The target is 2-dehydro-3-deoxy-phosphogluconate aldolase from Pseudomonadota, an enzyme of the Entner–Doudoroff pathway. The sequence used may cover just one domain.

Target sequence: MVEGGLTVLEITLRTDCALEAVKRMREALPGASIGVGTVLTPAQYRQAEQVGADFVVTPGATEALYRYGVESPVPMLPGVSTISELMTGWQYGYRRFKFFPAESSGGAKAIKAFGAPIPEARFCPTGGITVDNAEDYLSLPNVICVGGSWLTPKGMVEAEDWEGIRELARQAAERFHH

Starting binder, a 75-residue minibinder: SSRWLRRERRILQKILRVLREMLEEAERAIRSGGGAESARAREEREELRQMIAQVREQLAEVDAMLARAERMERN

Modelled complex:
């Protein structure tokens, strides 16, 4: 069985120490996907690419981030909190989104409402999610994972999808680094 | 599922081990290094402490979810 998992590091990638840490983590965990979180700018996105991140997570998404991400071999999970931000990402071709900060942006009700105009969009809500309210999100058909500082996919079928997604991201990164 | 959570726990534990090894390296460099080397090592120590704190928070959340999931599976 292939060892796997999705892990997001919320660090600023500005030192050789951060670069070495990511390198050692990838060596220790060859089957896992290591993501870099709290990416705010294209410059930070480039840093995540340079350290070999498998994916990038942003708290929100600007036009500059959306444009950079569509050209990058490293996929982005853009953060959104409103229907307009979602529509902007949708127009750029993004289909999976972080919903952040989830509880203060309308919670599970907001995600449910997004499913009416854009039923194919998938969400990973984060921000204020606890063991007490996680089921409100996990019960929604358009939620694929939830997290505070972790991601928990729904069911075994969704776990298989995560493994497939990690392999596709890895293959895309290899193709675009030439 | 508790199986997926156990896998994530193992991943986070390995990450924590890597970061702690790097922290020990930085602390040794502080003790044996000169001015410039010691200043760089202190900066790396602080950054590693922040990464370790983040991973420890993630691990604690996974442990809480795992404890809940395992209790529910027994009941």
């Amino acid at each position: 069985m292939v060892e796997g998992g999705l892990t997001v590091l919320e660090i600023t990638l500005r030192t050789d120490c951060a670069l070495e840490a990511v390198k050692r983590m990838r060596e220790a965990l060859p089957g896992a996907s290591i993501g870099v979180g709290t990416v705010l700018t294209p410059a930070q996105y480039r840093q995540a690419e340079q350290v070999g991140a498998d994916f990038v997570v942003t708290p929100g998404a600007t036009e500059a981030l959306y444009r950079y991400g569509v050209e990058s071999p490293v996929p982005m999970l853009p953060g959104v909190s409103t229907i307009s931000e979602l529509m902007t990402g949708w127009q750029y071709g993004y289909r999976r989104f972080k919903f952040f900060p989830a509880e203060s942006s309308g919670g599970a009700k907001a995600i449910k409402a997004f499913g009416a105009p854009i039923p194919e969009a998938r969400f990973c809500p984060t921000g204020g999610i606890t063991v007490d309210n996680a089921e409100d999100y996990l019960s929604l058909p358009n939620v694929i994972c939830v997290g505070g500082s972790w991601l928990t996919p729904k069911g075994m079928v969704e776990a298989e999808d995560w493994e497939g997604i990690r392999e596709l991201a890895r293959q895309a990164a290899e193709r675009f680094h030439h | 599922s508790s199986r997926w959570l156990r896998r994530e726990r193992r991943i986070l534990q390995k990450i924590l081990r890597v970061l702690r090894e790097m922290l020990e390296e930085a602390e040794r460099a502080i003790r044996s290094g000169g001015g410039a080397e010691s200043a760089r090592a202190r900066e790396e120590r602080e950054e590693l402490r922040q990464m370790i704190a983040q991973v420890r928070e993630q691990l604690a959340e996974v442990d809480a979810m795992l404890a809940r999931a395992e209790r529910m599976e027994r009941n």

The site on the target ran from a strand (T7 to T12) through a loop carrying R14 and T15 to a helix presenting C17, A21, R24 and M25, with L29 just beyond. A patch around S149 and W150 lay alongside. Two binder helices covered this surface. All structures and binding effects described here were computed, and none was measured in a laboratory.

## Design 1: K14Y+M22K

In the binder's first helix, K14 formed a salt bridge with target E3 and rested on L29, while M22 lay against target E20, A21 and R24. Introduced into the binder, K14Y+M22K gave a predicted affinity that was severely compromised. The model could not place this variant reliably, so its contacts were unknown. Losing the salt bridge or putting a charge beside target R24 could each have hurt. The starting binder remained the working design.

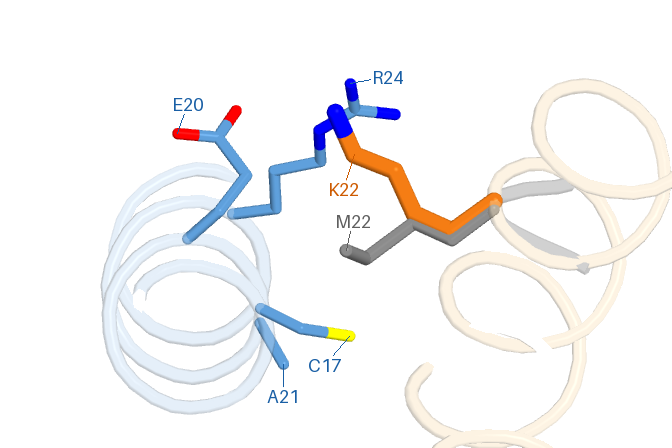
M22K laid onto the earlier pose near target C17, E20, A21 and R24, with the old side chain gray, the new one orange and target residues blue. Dashes in these pictures mark polar contacts in a single prediction; the text counts only contacts that most of the models share.

## Design 2: E57N

Binder E57, in the second helix, only grazed target S149. There was reason to expect that E57N made binding neither stronger nor weaker. The asparagine found no lasting contact, although binder R7 gained a hydrogen bond to the backbone of target G4. Position 57 was probably too peripheral to matter, and the mutation was not kept.

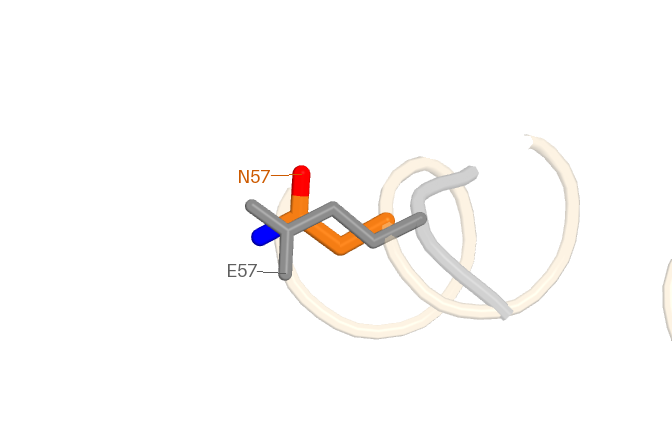
E57N, with no target residue close enough to be drawn.

## Design 3: I15A+V18I

In the first helix, binder I15 sat against target M25 and L29, and V18 against target R24. Predicted affinity for the target after I15A+V18I: improved.

A15 touched only target M25, while I18 reached both R24 and M25. The binder shifted, bringing its L12 onto target L9 and giving its E47 a hydrogen bond to the target's T15 backbone, though binder Q58 lost its hold on target S149. Moving bulk one turn along the helix may have seated it better, but neither mutation was tested alone. This became the working design.

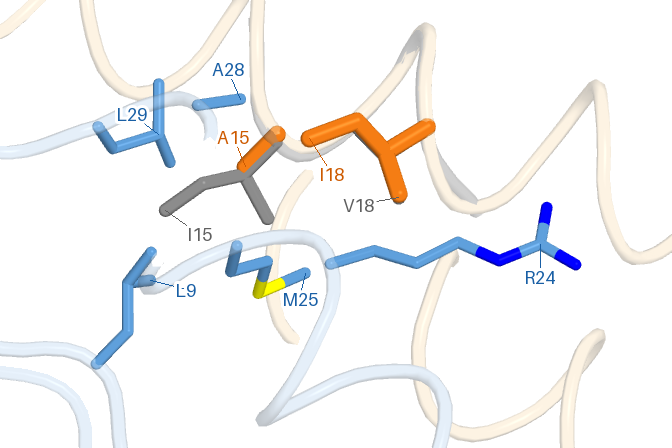
V18I and I15A near target L9, R24, M25, A28 and L29, with the old binder laid onto the new pose.

## Design 4: E47P+E61L

In the second helix, binder E47 lay against target R14, T15 and C17 and hydrogen bonded to T15, including its backbone. Binder E61 now had no consistent partner. Introduced together, E47P+E61L gave a predicted affinity that was compromised.

The pose moved, and L61 picked up target T130 and W150, but P47 merely rested on target T15. Proline cannot replace a carboxylate's hydrogen bonds and tends to distort helices, making it the likelier culprit. The pair was discarded.

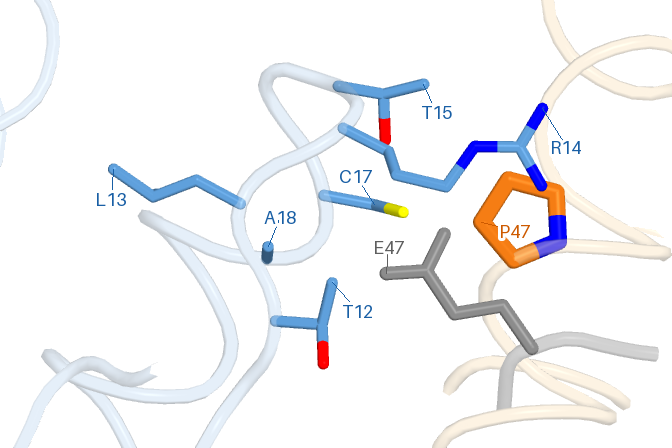
E47P beside target T12, L13, R14, T15, C17 and A18.

## Design 5: L12M+L19I

Both leucines were in the binder's first helix, L12 against target L9 and L19 against target M25. There was reason to expect that L12M+L19I made binding weaker. Both contacts survived and M12 also reached target T7, but the binder shifted and its E47 lost the hydrogen bond to the target's T15 backbone. The new shapes may have disturbed the fit across both helices. Both leucines stayed.

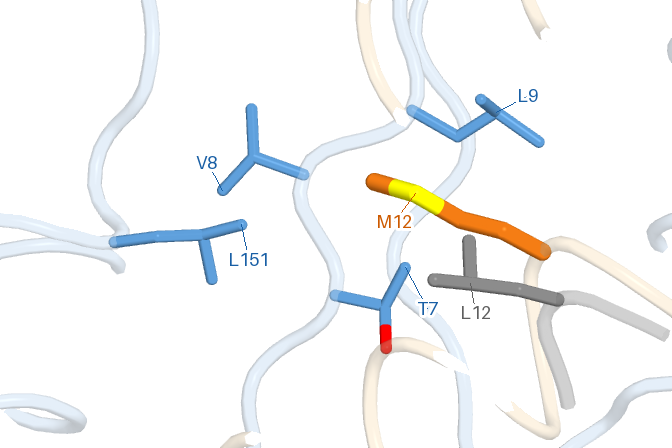
L12M near target T7, V8, L9 and L151.

## Design 6: I11L+L48V

Binder I11 nestled among target T7, L29 and G31, and binder L48 covered target C17. Predicted affinity after I11L+L48V: reduced. Both replacements only skimmed their neighbours, and binder E47 again lost its bond to the target's T15 backbone. Leucine branches differently from isoleucine and valine is shorter than leucine, so either could have loosened the packing. Neither was kept.

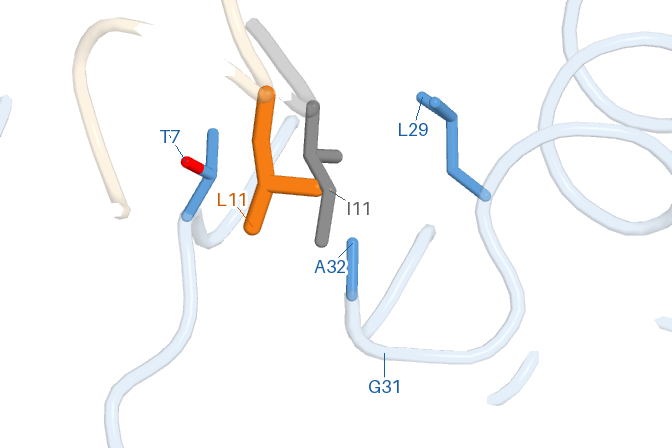
I11L among target T7, L29, G31 and A32.

## Design 7: E47D

Binder E47 hydrogen bonded to target T15 and touched R14 without forming a salt bridge. Introduced into the binder, E47D gave a predicted affinity that was improved.

D47 retained the contacts with target R14, T15 and C17, including the hydrogen bonds, and added a salt bridge to R14. Being one methylene shorter apparently placed the carboxylate where it could serve both arginine and threonine, perhaps with less flexibility to give up on binding. E47D joined I15A+V18I in the working design.

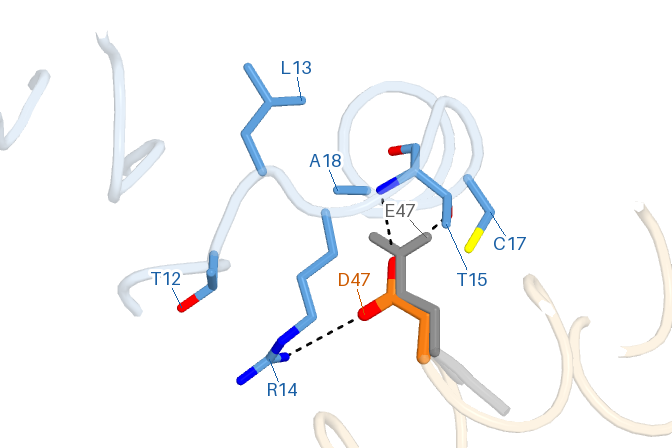
E47D beside target T12, L13, R14, T15, C17 and A18.

## Design 8: D47N

Binder D47 now paired with target R14, hydrogen bonded to T15 and touched C17. There was reason to expect that D47N made binding much weaker.

N47 still touched target R14 and hydrogen bonded to T15, but the salt bridge and the backbone bond were gone, and binder L48 came off target C17. Asparagine is nearly the same size as aspartate, so the result pointed to the charged carboxylate as the essential feature. D47 was retained.

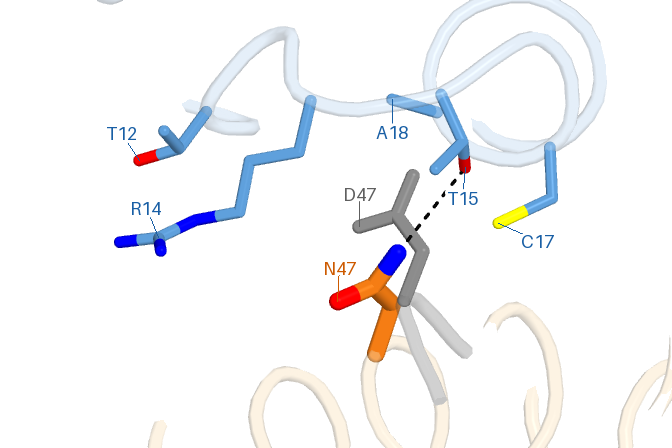
D47N near target T12, R14, T15, C17 and A18.

## Design 9: L48A+V55I

In the second helix, binder L48 rested on target C17, while V55 only brushed target L9. Predicted affinity after L48A+V55I: reduced. A48 hardly reached C17, and I55 got no better grip on L9. The pose shifted, and binder L12 left the target strand. As in design 6, a smaller residue 48 may have left C17 poorly covered, though the second mutation could have contributed. The working design was unchanged.

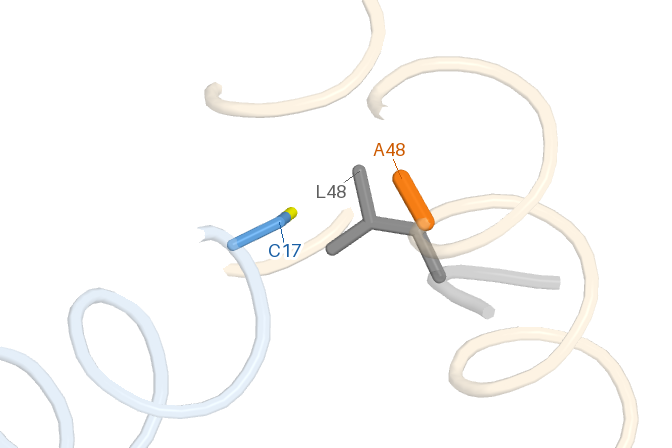
L48A next to target C17.

## Design 10: K14R+M72A

In the working design, binder K14 lay on target L29, and M72, near the binder's C terminus, touched target E160. Introduced together, K14R+M72A gave a predicted affinity that was conserved. R14 of the binder stayed on target L29 and hydrogen bonded to the A28 backbone, while A72 lost contact. Arginine plausibly did lysine's job, and position 72 seemed to add little. The pair was not adopted.

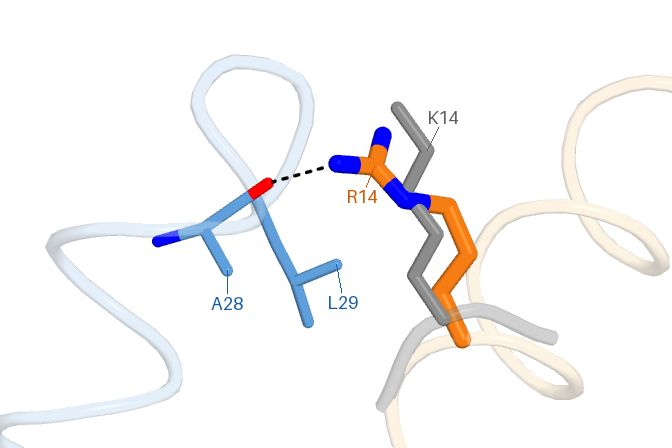
K14R beside target A28 and L29.

## Design 11: W4F

Binder W4, at the start of the first helix, leaned on target V2 and R166. There was reason to expect that W4F left binding about as strong as before. The smaller ring touched target G5 instead. W4 had already changed partners between designs, which suggested a loose edge of the interface with no specific pocket. Tryptophan stayed.

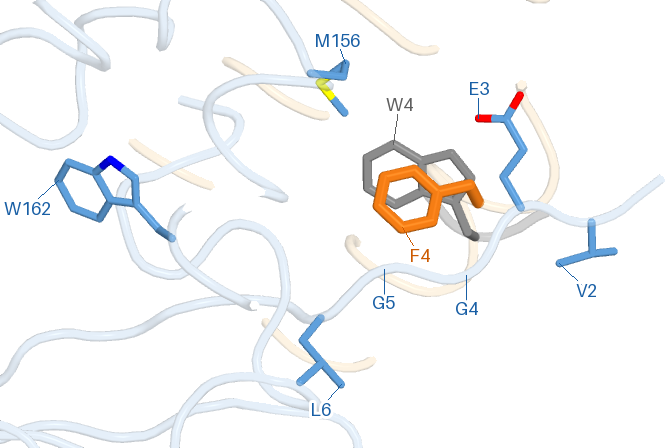
W4F near target V2, E3, G4, G5, L6, M156 and W162.

## Design 12: K14F

Binder K14 rested against target L29. Predicted affinity after K14F: sharply reduced.

F14 touched target A28 and L29, but the binder moved. Its R7 lost a hydrogen bond to the target's G5 backbone, its I18 left target L29, and its D47 no longer packed against target R14. A rigid ring probably could not fit where a flexible chain had, which may also explain part of design 1's result. Lysine was retained.

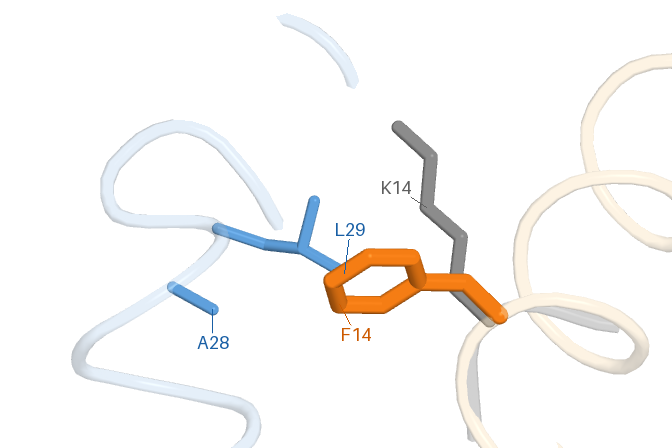
K14F beside target A28 and L29, with the old binder laid onto the new pose.

## Design 13: R68Q

Binder R68, late in the second helix, touched target V157. Introduced into the binder, R68Q gave a predicted affinity that was essentially conserved. Q68 made no persistent contact, and binder I18 slipped off target L29. Neither the arginine's charge nor its reach appeared important, and the mutation was not carried forward.

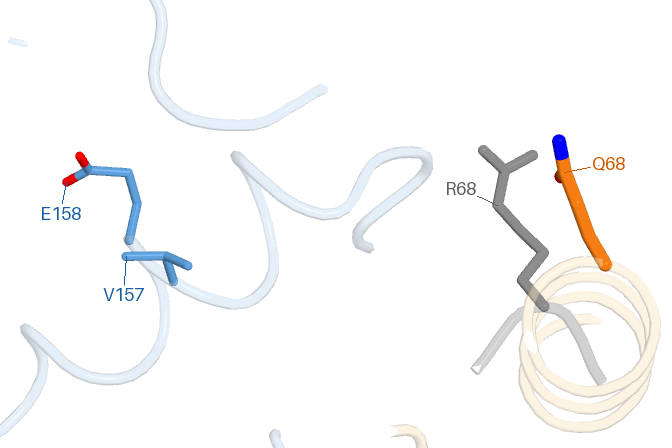
R68Q near target V157 and E158.

## Design 14: W4S+L48M

Binder W4 contacted target V2 and R166, and binder L48 covered target C17. There was reason to expect that W4S+L48M made binding neither stronger nor weaker. S4 only grazed target G4 and G5, whereas M48 stayed on C17. This suggested that position 4 needed no ring, and that methionine supplied the reach valine and alanine had lacked at 48. The working design stood.

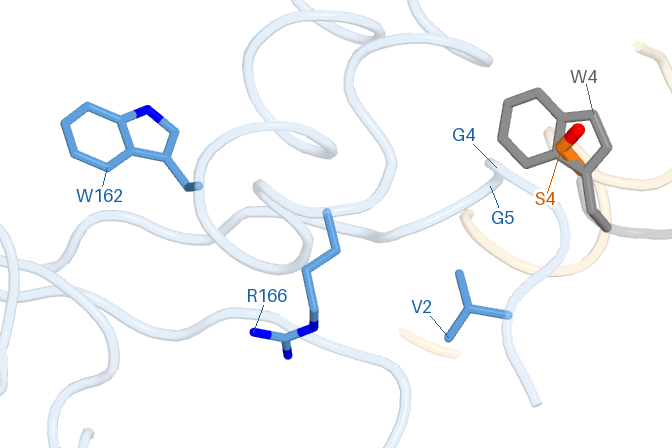
W4S near target V2, G4, G5, W162 and R166.

## Design 15: E43A+M72A

In the second helix, binder E43 touched target T15 and M72 touched target E160. Predicted affinity after E43A+M72A: about unchanged. A43 scarcely reached T15, and A72 had no stable partner. Although E43 sat just one turn from D47, it had formed no hydrogen bond with the target, which may be why it was dispensable. Neither mutation was kept.

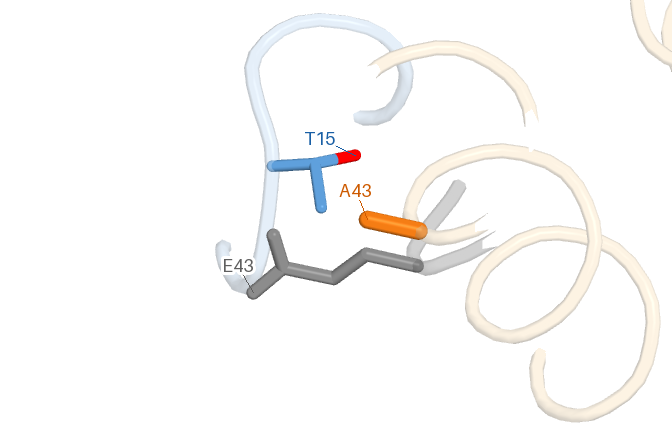
E43A next to target T15.

## Design 16: D47L

Binder D47 held the salt bridge to target R14 and the hydrogen bonds to T15. Introduced into the binder, D47L gave a predicted affinity that was badly compromised. L47 touched only target C17, and binder R7, L12 and I18 also lost contacts. Leucine offers neither charge nor side-chain hydrogen bonds, and hydrophobic contact evidently could not compensate at this polar loop. Aspartate stayed.

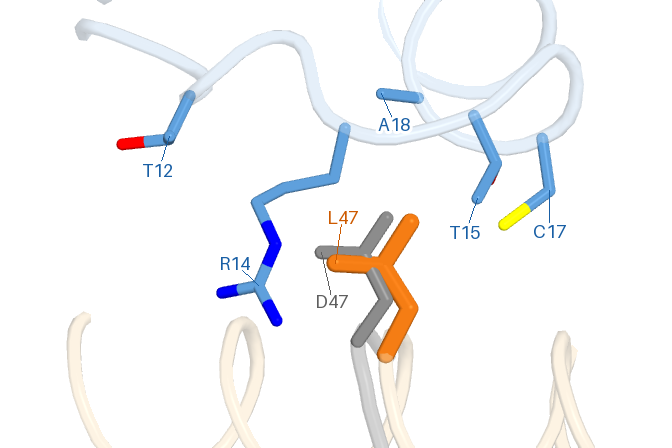
D47L near target T12, R14, T15, C17 and A18.

## Design 17: K14Q+R68Y

Binder K14 lay on target L29, and binder R68 on target V157. There was reason to expect that K14Q+R68Y left binding much the same. Q14 kept the L29 contact, while Y68 moved onto target M156, G164 and L168 for no net gain. Unless the effects cancelled, position 14 could do without a positive charge if it remained flexible and polar. The pair was set aside.

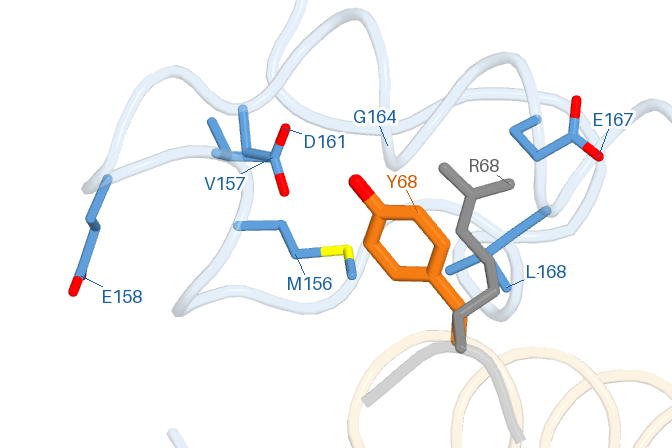
R68Y near target M156, V157, E158, D161, G164, E167 and L168.

## Design 18: Q58Y+E61R

In the second helix, binder Q58 hydrogen bonded to the backbone of target V8, and E61 touched target S149. Predicted affinity after Q58Y+E61R: about unchanged. Y58 only brushed target V8 and L151, R61 settled on target W150, and binder Q54 lost its bond to the target's E10 backbone. The contacts did not clearly explain why these losses cost so little. The mutations were not adopted.

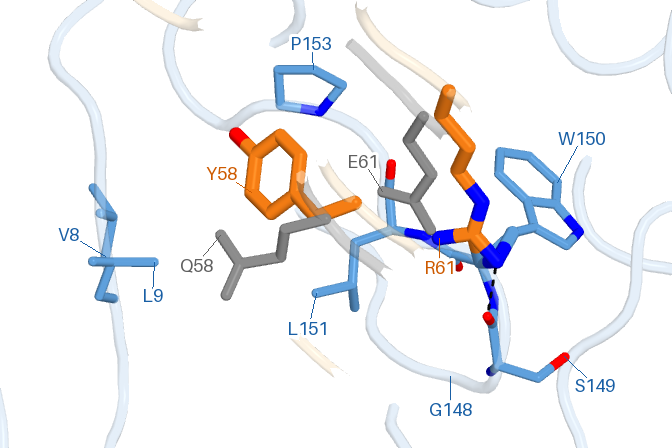
E61R and Q58Y near target V8, L9, G148, S149, W150, L151 and P153.

## The best design and what the target wants

The best binder was design 7, carrying I15A+V18I+E47D. It was predicted to bind far better than the starting binder, and its interface was modelled with confidence.

Final sequence: SSRWLRRERRILQKALRILREMLEEAERAIRSGGGAESARAREEREDLRQMIAQVREQLAEVDAMLARAERMERN

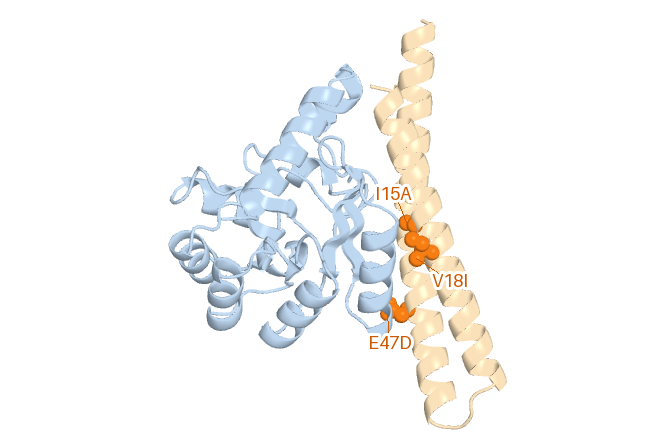
The whole final complex, with the target pale blue, the binder pale orange and the side chains that differ from the start as orange spheres.

Above all, the predictions favored a short acidic side chain at binder position 47, paired with target R14 and hydrogen bonded to T15. Aspartate beat glutamate, and every uncharged replacement came with a loss. Next door, position 48 appeared to need leucine or methionine to cover target C17.

On the binder's first helix, they favored a small residue 15 together with isoleucine at 18, against target R24, M25 and L29. Binder I11, L12, L19 and M22 were best left alone, although each was changed only as part of a pair. Position 14 accepted flexible polar residues such as lysine, arginine and glutamine, while binder positions 4, 43, 57, 58, 61, 68 and 72 tolerated the changes in at least one design each without any net gain.

The changes to avoid, by these predictions, were removing the charge at 47, placing an aromatic ring at 14 and, less certainly, shrinking residue 48 or reshaping the first helix's other hydrophobic contacts.